User: How can a binder grip a long helix crowded with charges of both signs, with nonpolar patches between them and a loop and strand nearby? That is the site on this target, large ribosomal subunit protein bL9 from Bacteroidota.

Target: MELILTQDVAKLGKEGEMVKVRAGYGRNFLIPQRLAVVASGSARKDFEEKIKQEGRREQKMLQEINKYVETLKSTMFKVGVKAGTSGKLFGTVTTHQLAASIKAQKNINIDRKKITIPEEVKTIGTYTANVDLHKDVSVTINFEVIAE

Starting minibinder: GRLSRRRREVIEEFDEEFERLLEEYAKNPSKEAFEKIIRLFLRFLREEKGMSEEEARRFLERHVEDLEGADQIEVLYILIKFRRKVRKLLASQ

Model: It has to cover those patches while keeping its charges compatible with the target's, and this design approaches with its first and fourth helices. None of these binders has been made or assayed, so structures and binding effects alike are computed.

User: Binder Gln72, in helix 4, hydrogen-bonds to target Tyr68 and the backbone of Asn107 and Asn109, and touches Ile108. What does Gln72 to Trp do?

Model: It is predicted to impair binding severely, and the mutant cannot be placed reliably on the target. The bulky indole probably neither fits nor replaces the amide's hydrogen bonds.

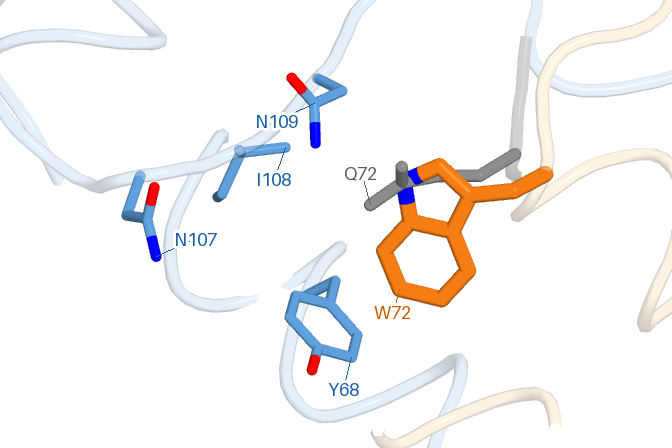
Gln72 to Trp near target Tyr68 and Asn107 through Asn109, with the old side chain gray, the new one orange and target residues blue. Only one of the repeated predictions is pictured each time, with dashes for its possible hydrogen bonds; some don't hold up in repeat predictions, and the text doesn't count them.

User: What about Arg8 to Glu, in helix 1, where the arginine makes no lasting target contact?

Model: Predicted affinity is higher, and this mutant becomes the parent. Glu8 has no steady partner in this model either, so direct contacts do not explain the gain.

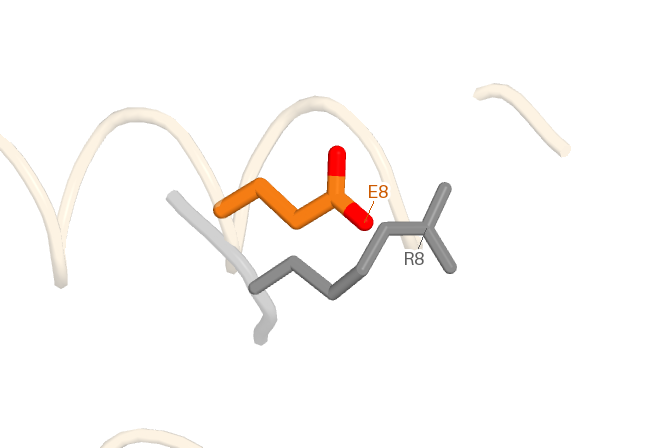
Arg8 to Glu, with no target residue near enough to show.

User: Binder Asp15 forms a salt bridge with target Arg57 but lies near target Glu54. And Asp15 to Gly?

Model: That is expected to help, and it is carried forward. Gly15 hydrogen-bonds to Arg57 through its backbone, while binder Glu19 and Arg87 gain salt bridges to target Lys60 and Glu15, respectively. Relieving repulsion from Glu54 may outweigh the lost bridge.

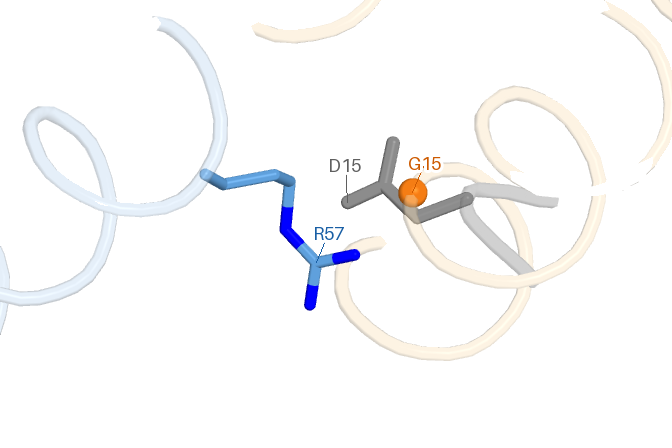
Asp15 to Gly beside target Arg57.

User: In helix 4, Arg84 pairs with target Glu58. How does Arg84 to Tyr fare?

Model: Predicted affinity is far lower, with no dependable binding arrangement. A neutral ring cannot form that salt bridge, which is the likely cost.

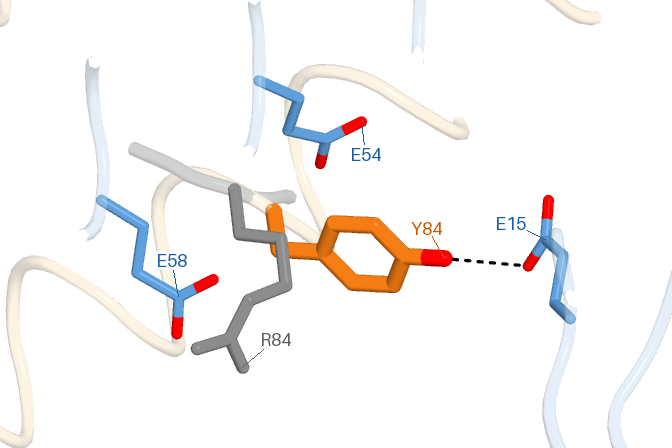
Arg84 to Tyr near target Glu15, Glu54 and Glu58.

User: The parent's Gln72 bonds to target Tyr68 and the Asn109 backbone, and touches Ile108. What of Gln72 to Glu?

Model: It is expected to hurt. Glu72 touches and hydrogen-bonds to Asn109 but loses Tyr68 and Ile108. Despite its similar shape, a carboxylate cannot donate hydrogen bonds as an amide does, which may explain the loss.

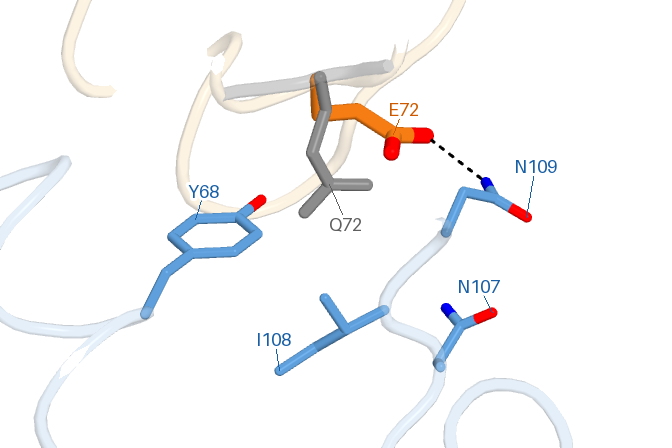
Gln72 to Glu among target Tyr68, Asn107, Ile108 and Asn109.

User: Binder Arg7 is near target Arg34, while binder Ala26 touches target Glu64 and bonds to Tyr68 through its backbone. What if Arg7 to Glu accompanies Ala26 to Val?

Model: The pair is predicted to impair binding. Glu7 bridges to Arg34 and Val26 adds packing on Tyr68, but binder Gln72 loses target Ile108 and binder Glu74 loses its bond to target His134. Valine may nudge the interface, though neither substitution can be blamed alone.

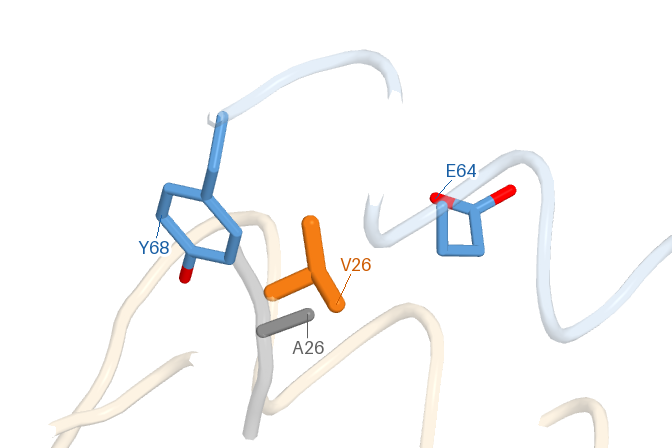
Ala26 to Val next to target Glu64 and Tyr68.

User: Glu74, in helix 4, bonds to His134 on the target's strand and pairs with its Lys114. Does Glu74 to Asp matter?

Model: Predicted affinity is essentially unchanged, and the parent stays. The shorter acid keeps Lys114 but loses His134, suggesting that this hydrogen bond is dispensable.

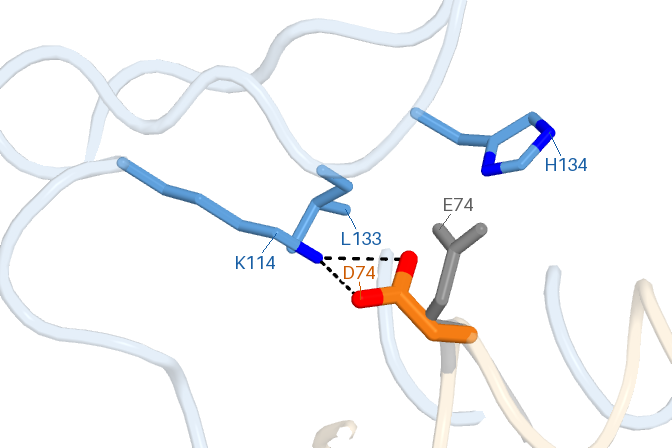
Glu74 to Asp near target Lys114, Leu133 and His134.

User: Further along helix 4, Tyr77 rests against target Leu62, Ile65 and His134. What happens with Tyr77 to Met?

Model: Predicted affinity is lower. Met77 keeps Ile65 and His134 but not Leu62, and the binder's Gln72 and Glu74 lose Ile108 and His134, respectively. A flexible chain probably fills this space less well than a flat ring.

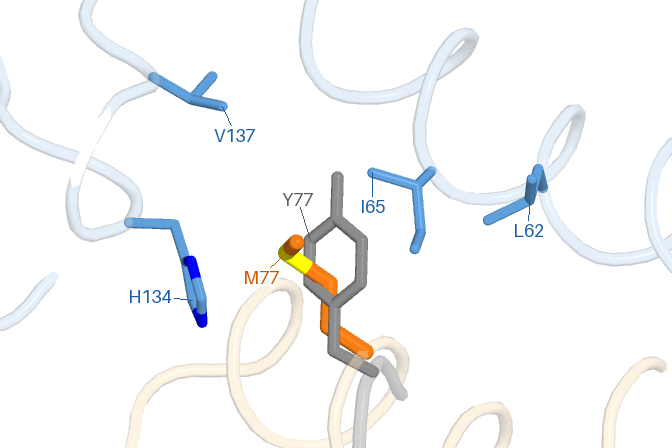
Tyr77 to Met among target Leu62, Ile65, His134 and Val137.

User: Suppose Arg7 to Glu, near target Arg34, is combined with Gln72 to Ser, where the glutamine contacts target Tyr68, Ile108 and Asn109?

Model: Together they are expected to hurt badly. Glu7 again bridges to Arg34, and Ser72 touches Tyr68 and Ile108 and bonds to the Asn109 backbone. However, the hydrogen bond to Tyr68 disappears, as does binder Asp71's to the backbone of target Asp111. Serine may be too short, but its effect is not isolated.

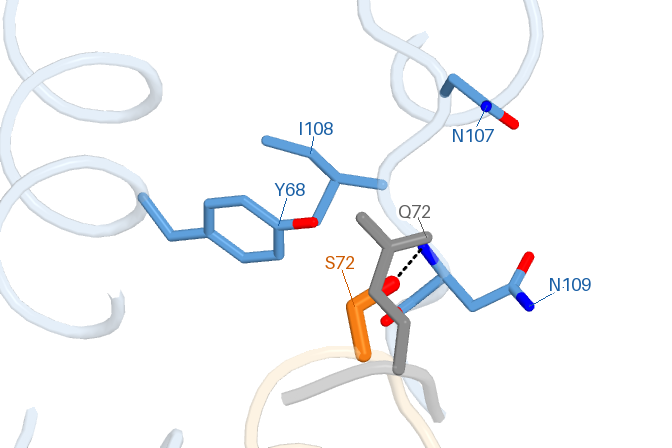
Gln72 to Ser beside target Tyr68 and Asn107 through Asn109.

User: In helix 1, Glu16 only grazes target Arg57, and Leu22 lies against target Met61. How about Glu16 to Asp with Leu22 to Phe?

Model: This mutant is predicted to improve binding and becomes the parent. Asp16 forms a salt bridge with Arg57, and Phe22 covers both Met61 and Glu64, although binder Glu19 gives up some packing. Better charge pairing, broader coverage or both could be responsible.

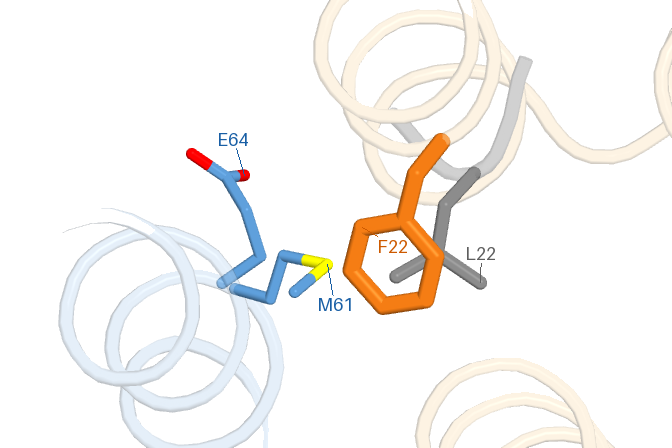
Leu22 to Phe against target Met61 and Glu64.

User: Binder Arg2 has no steady partner, and Tyr77 now touches target Ile65 and His134. What do Arg2 to Trp and Tyr77 to Met do together?

Model: Predicted affinity is lower. Trp2 reaches target Thr6, Val37 and Phe47, but Met77 retains only Ile65, and a salt bridge that the parent's Glu8 now makes with target Lys50 is lost. The added contacts apparently do not offset the losses.

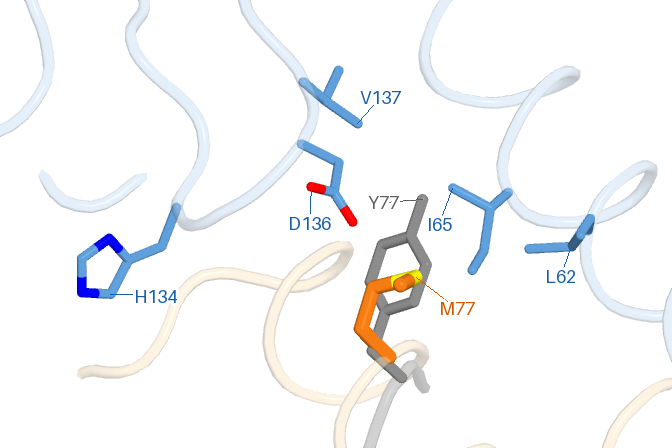
Tyr77 to Met near target Leu62, Ile65, His134, Asp136 and Val137.

User: Ile80, in helix 4, touches target Glu58 and Met61. What if Ile80 to Leu joins Tyr77 to Met, at the Ile65 and His134 contact?

Model: That combination is expected to hurt. Leu80 trades Glu58 for Leu62, and Met77 loses His134. Removing the ring may be reason enough, so leucine's own effect is unclear.

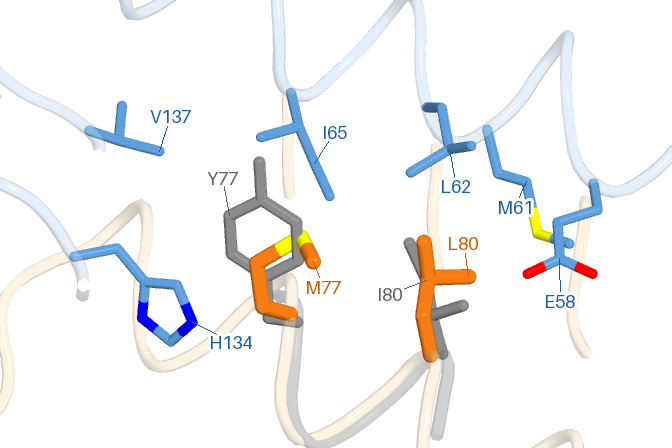
Ile80 to Leu and Tyr77 to Met near target Glu58, Met61, Leu62, Ile65 and His134.

User: Near the binder's C-terminus, Ser92 just brushes target Gln7. And Ser92 to Ala?

Model: Predicted affinity stays about level, so the parent is kept. Ala92 is equally peripheral, suggesting that the hydroxyl contributes little.

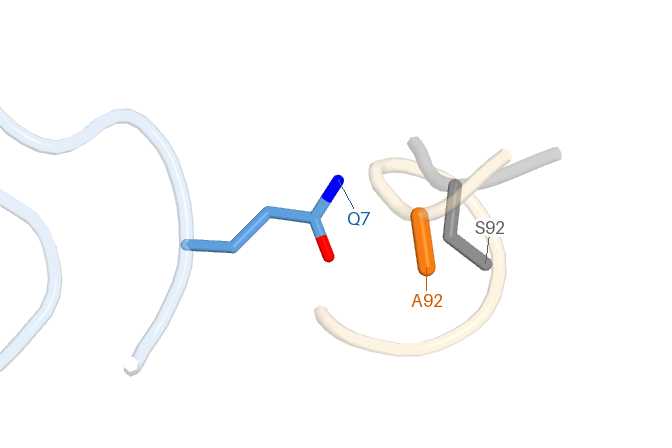
Ser92 to Ala near target Gln7.

User: Asp71, in the loop before helix 4, lies along target Asn109 through Asp111, bonds to the Asp111 backbone and pairs with Lys114. What about Asp71 to Ser?

Model: It is predicted to impair binding. Ser71 only skims the target's loop, losing both the hydrogen bond and the salt bridge. A short, neutral hydroxyl seems a poor replacement for the carboxylate.

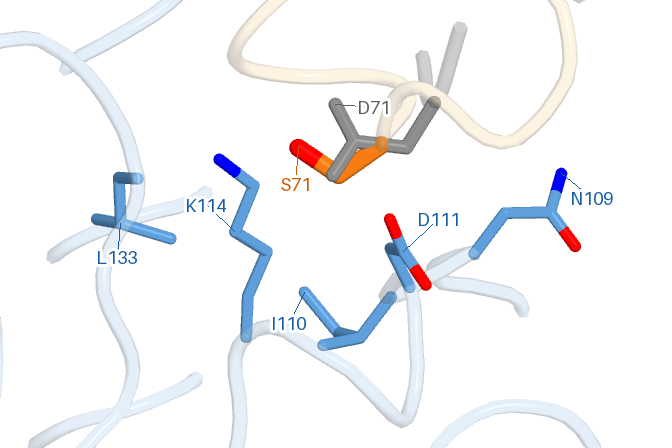
Asp71 to Ser near target Asn109, Ile110, Asp111, Lys114 and Leu133.

User: How does Tyr77 to Met fare alone in this parent, where the ring touches target Ile65 and His134?

Model: Again, predicted affinity is lower. Met77 keeps both neighbors, but the binder's Gln72 and Glu74 lose their hydrogen bonds to Tyr68 and His134, respectively. The ring may help seat this stretch of helix 4.

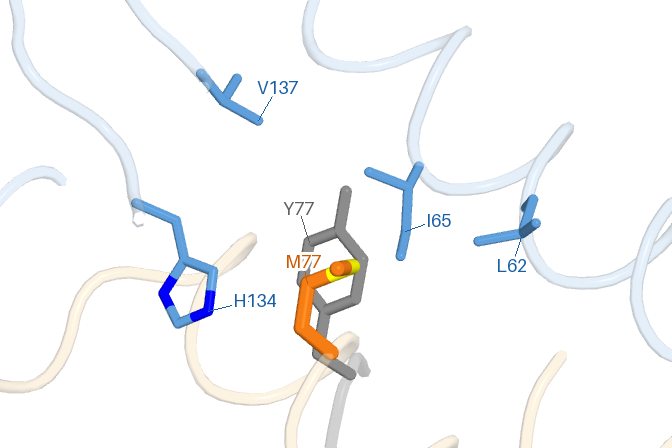
Tyr77 to Met beside target Leu62, Ile65, His134 and Val137.

User: Binder Gly15 bonds to target Arg57 through its backbone, and Ser92 grazes target Gln7. What about Gly15 to Arg with Ser92 to Leu?

Model: Binding is predicted to stay much the same, and the parent remains. Arg15 pairs with target Glu54 but crowds the like-charged Arg57, Leu92 rests on Gln7, and binder Glu19 loses its bridge to target Lys60. Gains and losses may cancel.

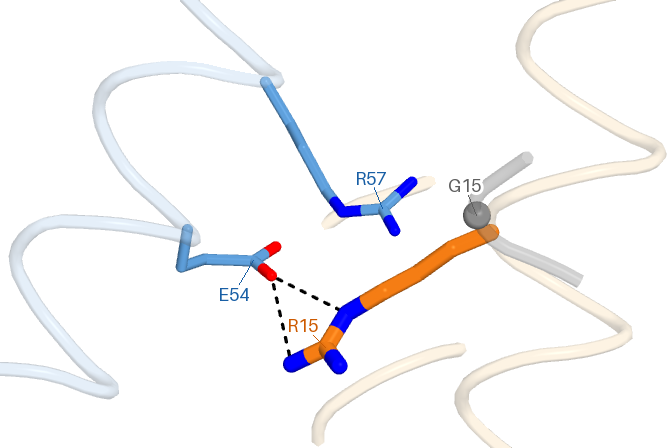
Gly15 to Arg near target Glu54 and Arg57.

User: Which design is best overall?

Model: The one carrying Arg8 to Glu, Asp15 to Gly, Glu16 to Asp and Leu22 to Phe. Its predicted affinity is far higher than the starting design's, and its interface is modelled with confidence.

Final minibinder: GRLSRRREEVIEEFGDEFERLFEEYAKNPSKEAFEKIIRLFLRFLREEKGMSEEEARRFLERHVEDLEGADQIEVLYILIKFRRKVRKLLASQ

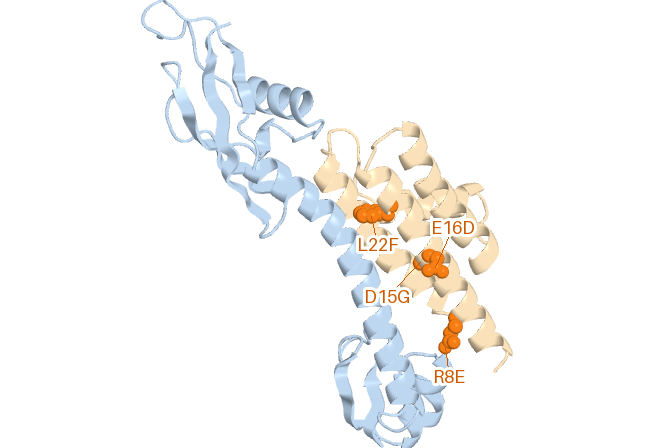
The final complex, with the target pale blue, the binder pale orange and side chains that differ from the start as orange spheres.

User: So what does this target want from a binder?

Model: Around helix 4, the predictions favor an acid at binder position 71 for target Lys114 and the adjacent loop, glutamine at 72 for Tyr68 and the loop backbone, tyrosine at 77 against Ile65 and His134, and arginine at 84 for Glu58. Either acid serves at 74. Nonpolar Ile73, Leu76 and Ile80 complete that face of the binder, though their individual importance is untested.

In helix 1, they favor glutamate at 8, near target Lys50, and glycine over aspartate at 15, near target Glu54. They also favor the combination of Asp16, facing target Arg57, and Phe22, over target Met61. Position 92 appears tolerant.

They argue against serine at 71, tryptophan or glutamate at 72, methionine at 77 and tyrosine at 84, and against trading these central interactions for extra contacts at the edge.